The binder covers a helical surface on the ECF-subfamily sigma-24 subunit of Exiguobacterium RNA polymerase. Aromatic and other nonpolar side chains lie there among serines, glutamates and arginines, and a 94-residue minibinder meets them mainly with its first helix.

Target sequence: MLPTLDERLVDQIRLKNRQALEHLYSRYESLLYRYALHLNDHPATAEAALTDLFCRIWQQRLHFNPHSETIRATLIRSLEEIMHYMKEDKSDSNTSKIPSA

Starting binder: MSEAEEMVEEFRRRYRKRRKELRKEVKKVVKKYFPGVKLSDEELDEIADTIFSNYPELASNPSKLSEGEKDELVRLLIAALYEFFKRKAEKEYL

Modelled complex:
Amino acid sequence: MLPTLDERLVDQIRLKNRQALEHLYSRYESLLYRYALHLNDHPATAEAALTDLFCRIWQQRLHFNPHSETIRATLIRSLEEIMHYMKEDKSDSNTSKIPSA
Amino acid sequence: MSEAEEMVEEFRRRYRKRRKELRKEVKKVVKKYFPGVKLSDEELDEIADTIFSNYPELASNPSKLSEGEKDELVRLLIAALYEFFKRKAEKEYL
């Protein structure tokens, strides 16, 4: 079973291939931008959400599991989450902070 | 602005520039194969974006394509326009 183009791009992005990230961006820019505008008809917000999404992909902060969800579906769902987070974050981000270390 | 954010914003600027260039090819195909039809800039961009989604190598530098690549781009544009008009006609159905 051969990997899809999207799966190959994601694998190359994990290897820090910048051109693979740009390829994925070009494939999905129109779909995701139009969807972001559908969710909130504000171009600057839509652009910021797309930037955040692709930054998360580059930084491996976004998880892909092609067995359960296509890469396309993951992109759409993650964009929805980013857009939702952008609306609520300021009102409810009081706290808890940082996990990390 | 982080380095990653600058990189993605550069991708956006290049995408939009390449889409504007591909729009010229869409207009040529419409004029030749769908005479009398006029499309808004948004409709032209929708057609161009279909090509970018599925055939980004053909879409990136349309003026520098080989003769065979240009013929393939034209065929793909005709197909995309046909599907676009088919969907538009279905929406007008009462």
């Amino acid at each position: 079973m051969l990997p899809t183009l999207d799966e190959r791009l994601v694998d190359q992005i994990r290897l820090k291939n910048r051109q693979a990230l740009e390829h994925l961006y070009s494939r999905y820019e129109s779909l995701l931008y139009r969807y972001a505008l559908h969710l909130n008809d504000h171009p600057a917000t839509a652009e910021a959400a797309l930037t955040d999404l692709f930054c998360r992909i580059w930084q491996q902060r976004l998880h892909f599991n092609p067995h359960s969800e296509t890469i396309r579906a993951t992109l759409i769902r993650s964009l929805e989450e980013i857009m939702h987070y952008m609306k609520e974050d300021k009102s409810d981000s009081n706290t808890s902070k940082i996990p990390s270390a | 602005m982080s380095e990653a954010e600058e990189m993605v914003e550069e991708f956006r600027r290049r995408y939009r520039k390449r889409r504007k260039e591909l729009r010229k090819e869409v207009k040529k195909v419409v004029k030749k194969y769908f005479p009398g039809v006029k499309l808004s800039d948004e409709e032209l961009d929708e057609i161009a974006d279909t090509i970018f989604s599925n055939y980004p190598e053909l879409a990136s530098n349309p003026s520098k394509l080989s003769e065979g690549e240009k013929d393939e781009l034209v065929r793909l544009l005709i197909a995309a326009l046909y599907e676009f008009f088919k969907r538009k006609a279905e929406k007008e159905y009462l």

All structures here are computed, so read every effect on binding as a prediction, not a measurement.

## Candidate 1: Ser53→Ala

Would Ser53→Ala, in the binder's second helix, make binding weaker or stronger than at the start?

Prediction: Probably neither. The serine's hydrogen bond to the backbone of target Arg27 goes, but alanine still bonds to that residue through its own backbone. The hydroxyl seems dispensable here, and the starting design remains the running best.

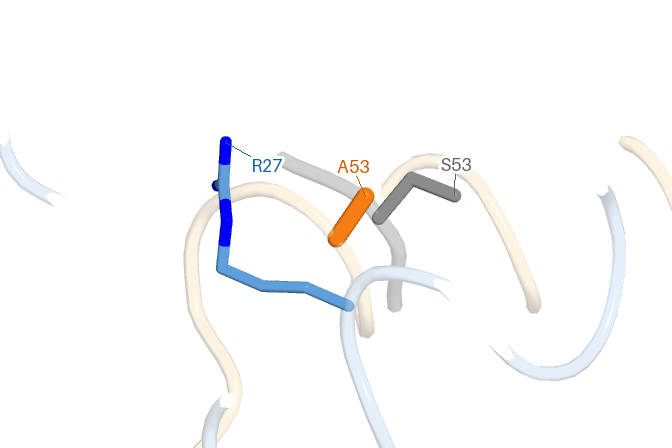
Ser53→Ala beside target Arg27, with the old side chain gray, the new one orange and target residues blue. In every panel, a dashed line is a polar contact in that particular model; some don't hold up in repeat predictions, and the text doesn't count them.

## Candidate 2: Arg14→Lys

Claim: Arg14→Lys, in the first helix, makes a better binder. Agree or disagree?

Prediction: Disagree; it's about equal. Lysine keeps the salt bridge to target Glu22 and avoids the close approach to positively charged target Arg18, without evident benefit. Arginine stays.

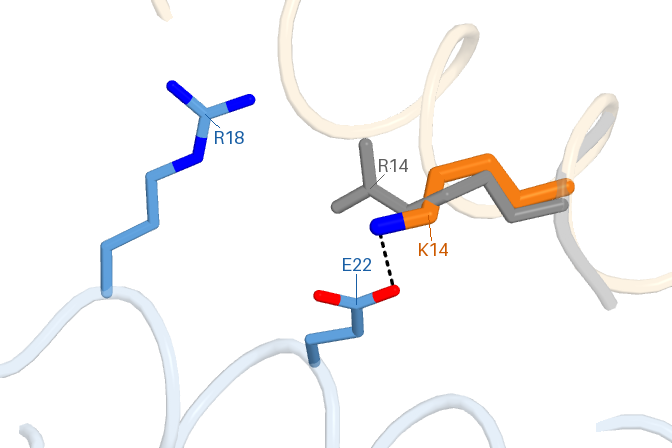
Arg14→Lys with target Arg18 and Glu22.

## Candidate 3: Pro56→Val

Is binding better after Pro56→Val, in the third helix, or not?

Prediction: Better, yes. Proline rests against target His23, whereas valine lies against Ser26. Meanwhile, binder Asp49 loses its hold on target Ser30 and Arg34. Removing proline's backbone constraint may let this region settle differently, though the contacts alone don't explain the gain. Val56 joins the running best.

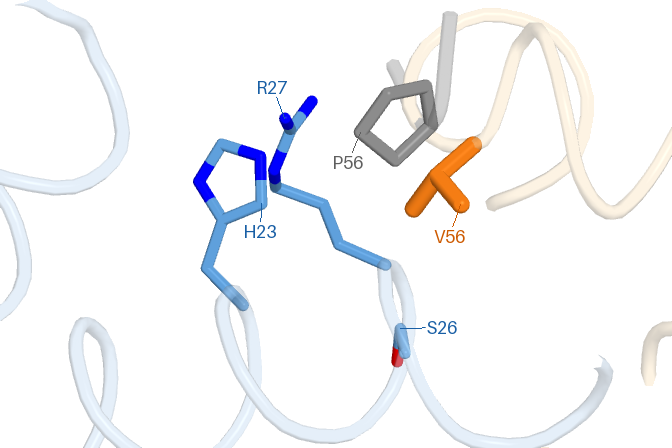
Pro56→Val with target His23, Ser26 and Arg27.

## Candidate 4: Ser53→Ala with Val56

Were the binder to carry Ser53→Ala now, how would it fare against the running best?

Prediction: Likely worse. Serine only grazes target Arg27 and Ser30, and alanine brushes these and Ser26, so the contacts offer no clear cause. A mutation that was neutral beside Pro56 carries a cost beside Val56, and it is set aside.

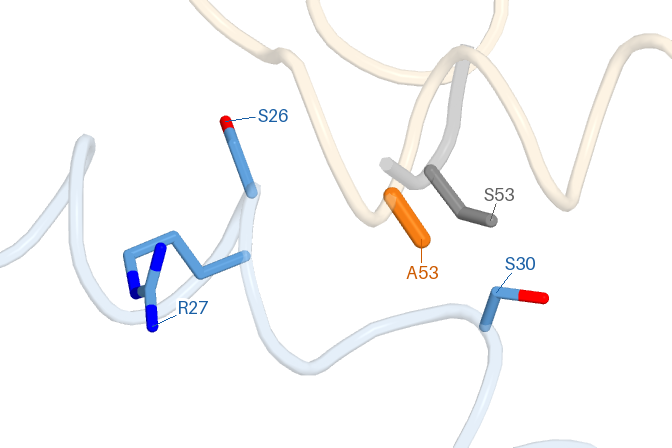
Ser53→Ala with target Ser26, Arg27 and Ser30.

## Candidate 5: Tyr15→Leu

What's the effect on binding of Tyr15→Leu, in the first helix?

Prediction: Negative. Leucine touches target Tyr25, Ser26 and Glu29 just as tyrosine does, but binder Arg18 loses its salt bridge to target Glu22. The broad ring may seat the helix better than a smaller, branched side chain. Tyrosine stays.

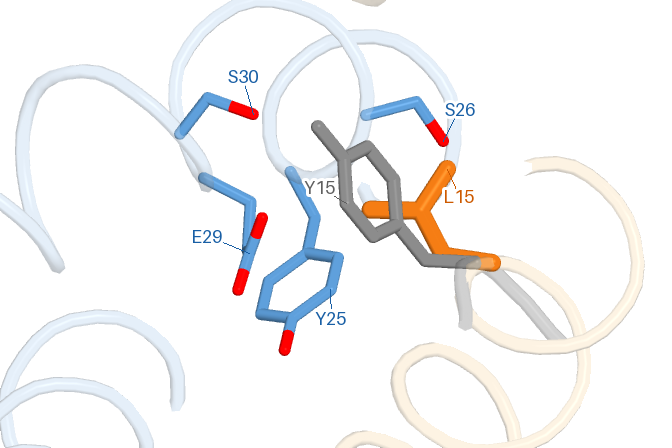
Tyr15→Leu with target Tyr25, Ser26, Glu29 and Ser30.

## Candidate 6: Arg12→Val, Arg16→Met, Val56→Gly

Does the binder gain or lose affinity with Arg12→Val, Arg16→Met and Val56→Gly together?

Prediction: It loses a great deal of modelled affinity. In the first helix, Arg12 hydrogen-bonds to target Tyr25, Thr51 and the Glu47 backbone; valine keeps only nonpolar contact with Tyr25. Met16 trades a salt bridge with target Glu47 for packing against Glu47 and Tyr33, and Gly56 gives up target Ser26. The lost polar network is a plausible cause, but no single mutation can be blamed. None is kept.

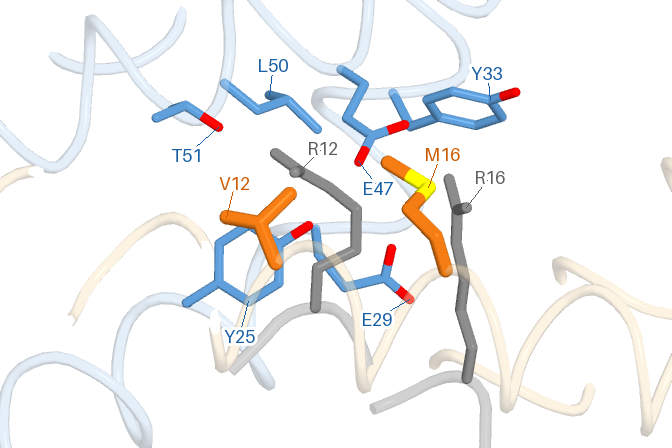
Arg12→Val and Arg16→Met with target residues including Tyr25, Tyr33, Glu47 and Thr51.

## Candidate 7: Arg14→Asn, Ser53→Ala, Asn54→Glu

Would a variant with Arg14→Asn, Ser53→Ala and Asn54→Glu bind more weakly than the running best, or more strongly?

Prediction: More strongly, most likely. Asn14 replaces the salt bridge to target Glu22 with a hydrogen bond. In the second helix, Ala53 makes a backbone hydrogen bond to target Arg27, and Glu54 pairs with that arginine's charge where asparagine had no lasting contact. Binder Asp49 also regains target Ser30 and Arg34. Better seating of this helix may be the reason, though the credit can't be divided. All three are carried forward.

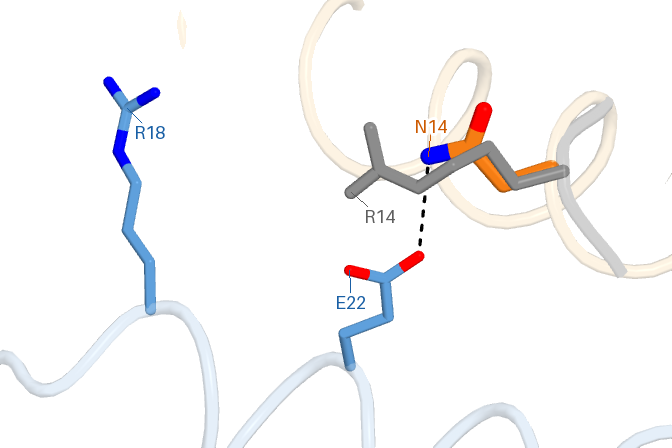
Arg14→Asn with target Arg18 and Glu22.

## Candidate 8: Tyr15→Asp

Claim: Tyr15→Asp improves on the running best. Agree or disagree?

Prediction: Disagree; expect far worse binding. Tyrosine lies against target Ser26 and Glu29. Aspartate touches Tyr25 and hydrogen-bonds to Ser26, but brings its negative charge close to Glu29. Although binder Arg19 gains a salt bridge to that glutamate, binder Arg12, Asp49 and Ala53 all shed contacts. Repulsion probably compounds the loss of the ring, and tyrosine stays.

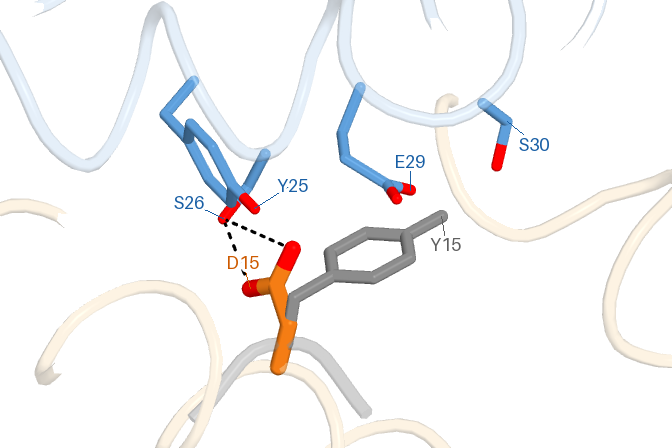
Tyr15→Asp with target Tyr25, Ser26, Glu29 and Ser30.

## Candidate 9: Tyr55→Glu

Is binding better after Tyr55→Glu, in the loop between the second and third helices?

Prediction: Yes, better. Neither residue touches the target consistently, so the effect is presumably indirect. Binder Phe11 gains contact with target Arg18, while binder Glu54 loses its salt bridge to target Arg27, which leaves the cause unclear. Glu55 enters the running best.

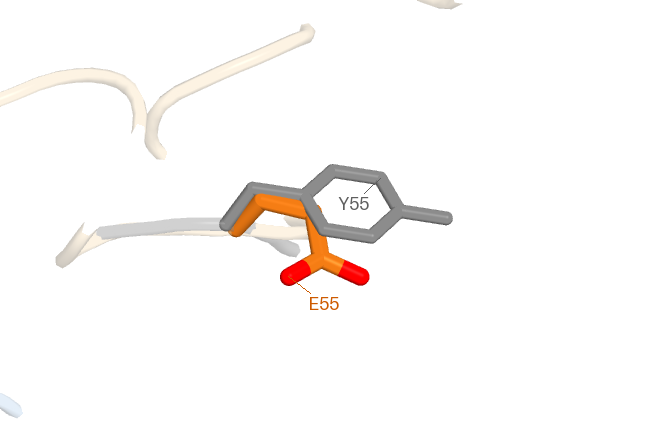
Tyr55→Glu, with no target residue near enough to draw.

## Candidate 10: Phe11→Ile

Were the first helix to carry Phe11→Ile, how would the binder fare?

Prediction: Likely far worse than the running best. Phenylalanine spans target Arg18, Leu21, Glu22 and Tyr25; isoleucine no longer reaches Arg18. Nearby contacts shift too, with binder Val8 leaving target Tyr25 and binder Asn14 losing its bond to target Glu22. This patch seems to need a large, flat ring, beyond mere hydrophobicity. Phenylalanine stays.

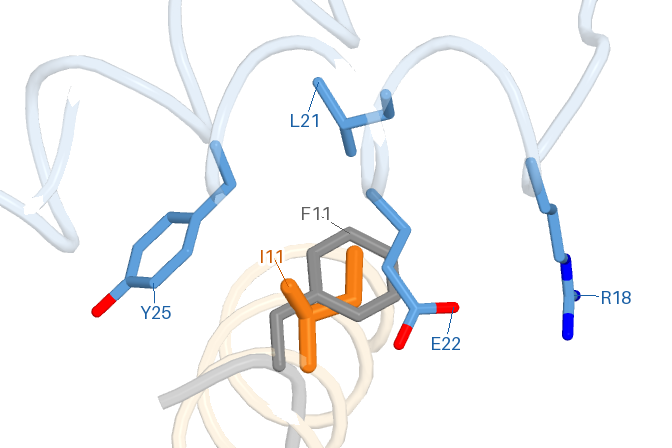
Phe11→Ile with target Arg18, Leu21, Glu22 and Tyr25.

## Candidate 11: Met7→Gln, Phe11→Gln, Arg16→Tyr

What's the combined effect on binding of Met7→Gln, Phe11→Gln and Arg16→Tyr, all in the first helix?

Prediction: Strongly negative. In the running best, Met7 leans on target Arg18 and Trp58, Phe11 covers the adjoining patch, and Arg16 pairs with target Glu47. The variant can't be placed reliably on the target, so its contacts are unknown. Polar glutamines may suit that nonpolar surface poorly, but the effects can't be separated. All are dropped.

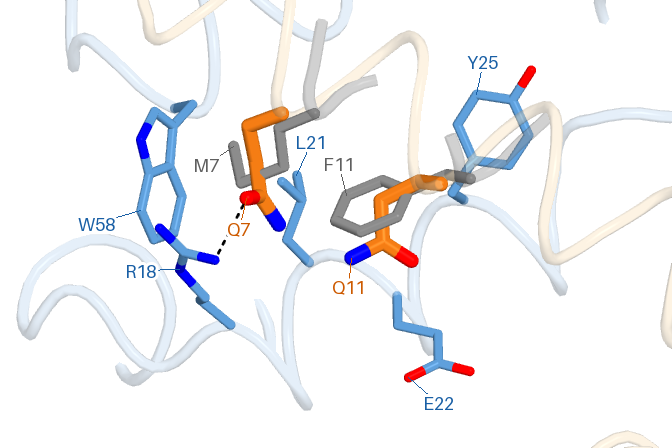
Phe11→Gln and Met7→Gln with target Arg18, Leu21, Glu22, Tyr25 and Trp58.

## Candidate 12: Glu46→Gln

Does Glu46→Gln, in the second helix, gain or lose affinity for the target?

Prediction: Computed affinity falls sharply. Glutamate only skims target Arg34, and glutamine has no stable contact. Binder Tyr15 and Arg18 gain interactions, but Asp49 lets go of target Ser30, and Ala53 of target Arg27. The negative charge may help position this helix near the target's arginines, although such light contact hardly explains so large a loss. Glutamate stays.

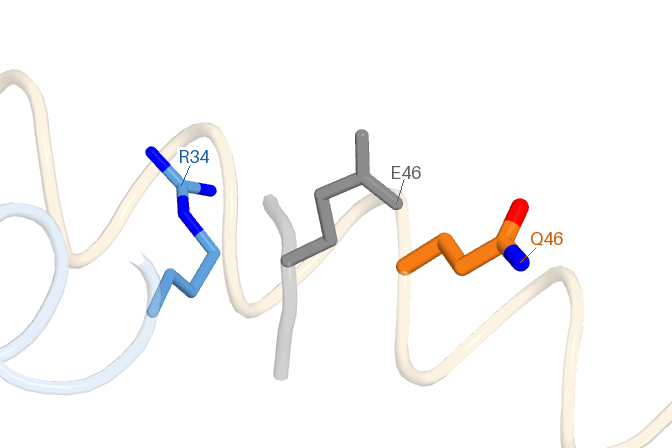
Glu46→Gln with target Arg34.

## Candidate 13: Ala53→Asp

Would binding be weaker or stronger with Ala53→Asp?

Prediction: Much weaker, most likely. Aspartate keeps the backbone hydrogen bond to target Arg27 and adds a salt bridge to target Arg72. However, binder Asp49 loses its packing against target Ser30, and binder Arg19 comes near the like charge of target Arg34. Accommodating aspartate may cost more than the new bridge returns. Alanine stays.

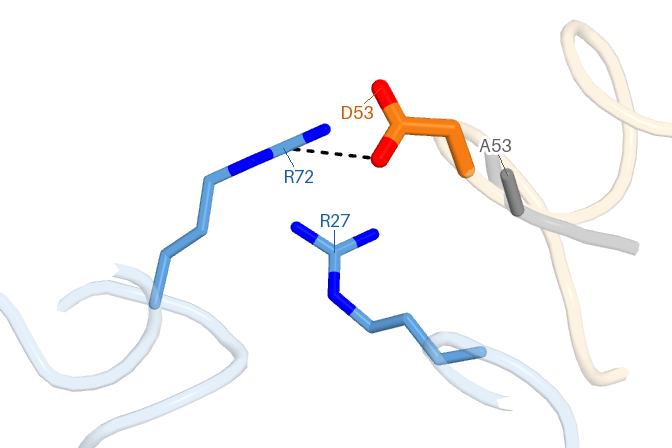
Ala53→Asp with target Arg27 and Arg72.

## Candidate 14: Ala4→Ile

Claim: Ala4→Ile, early in the first helix, beats the running best. Agree or disagree?

Prediction: Disagree; they're about equal. Alanine touches target Cys55, and isoleucine extends to Trp58 and Gln59 as well. This edge of the interface apparently accepts bulk without rewarding it, and the mutation isn't kept.

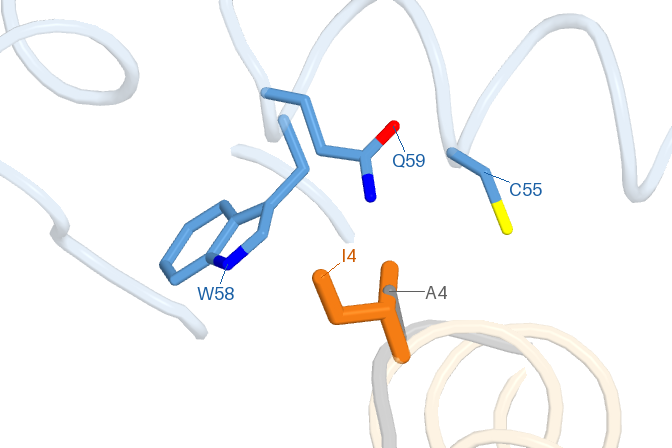
Ala4→Ile with target Cys55, Trp58 and Gln59.

## Candidate 15: Glu9→Asp

Is binding better after Glu9→Asp, in the first helix, or not?

Prediction: Not better; roughly unchanged. Glutamate makes only glancing contact with target Thr51, while the shorter aspartate hydrogen-bonds to it. That bond may simply replace one to water. Glutamate stays.

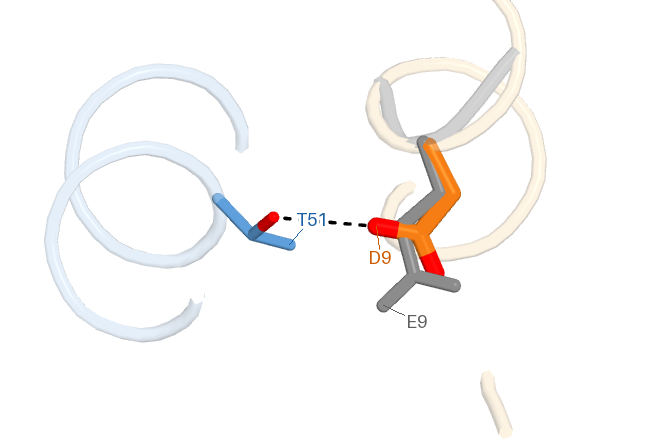
Glu9→Asp with target Thr51.

## Candidate 16: Phe52→Tyr

Were the second helix to carry Phe52→Tyr, how would the binder compare with the running best?

Prediction: Likely far worse. Phenylalanine sits at the fringe of target Ser26 and Arg27, whereas tyrosine presses against Ser26 and hydrogen-bonds to it. Binder Glu57 gains a salt bridge to target Arg27, but binder Tyr15, Arg18 and Ala53 lose their links to target Ser26, Glu22 and Arg27, respectively. The added hydroxyl may crowd out better interactions. Phenylalanine stays.

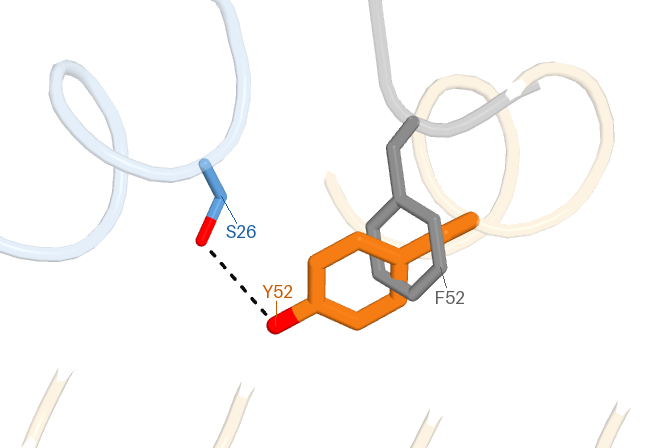
Phe52→Tyr with target Ser26.

## What the target wants

The overall best is candidate 9, which carries Arg14→Asn, Ser53→Ala, Asn54→Glu, Tyr55→Glu and Pro56→Val. It is predicted to bind far better than the start, with a confidently modelled interface.

Final binder: MSEAEEMVEEFRRNYRKRRKELRKEVKKVVKKYFPGVKLSDEELDEIADTIFAEEVELASNPSKLSEGEKDELVRLLIAALYEFFKRKAEKEYL

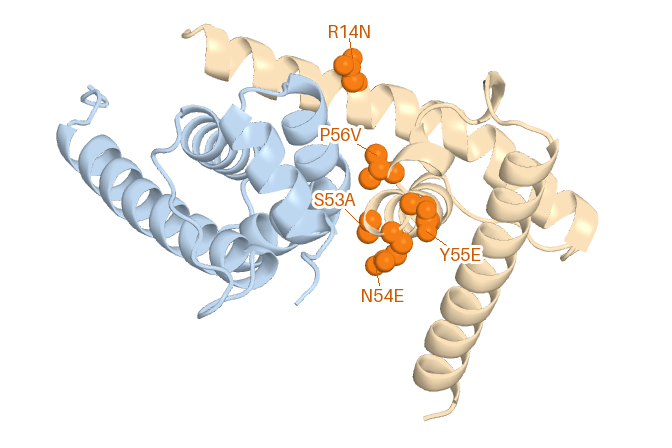
The final complex, with the target pale blue, the binder pale orange and side chains that differ from the start as orange spheres.

The predictions favor a first helix with nonpolar Met7 and Val8 against the target's aromatic residues, Phe11 across target Arg18 to Tyr25, and Tyr15 over target Ser26 and Glu29. They also favor keeping binder Arg12 and Arg16 facing target Glu47, although these arginines and Met7 are changed only in combinations, and Val8 is untested.

Along target His23 to Arg34, the favored binder has acidic Glu46 and Asp49, phenylalanine at 52 and valine at 56. Ala53 is favored together with Asn14 and Glu54, but not alone, and Glu55 appears to help indirectly.

The predictions argue against replacing the binder's rings at 11 and 15 with smaller side chains, neutralizing Glu46, adding a hydroxyl at 52, or putting aspartate at 15 or 53. An added contact is no assurance of better modelled binding, especially when it displaces existing ones.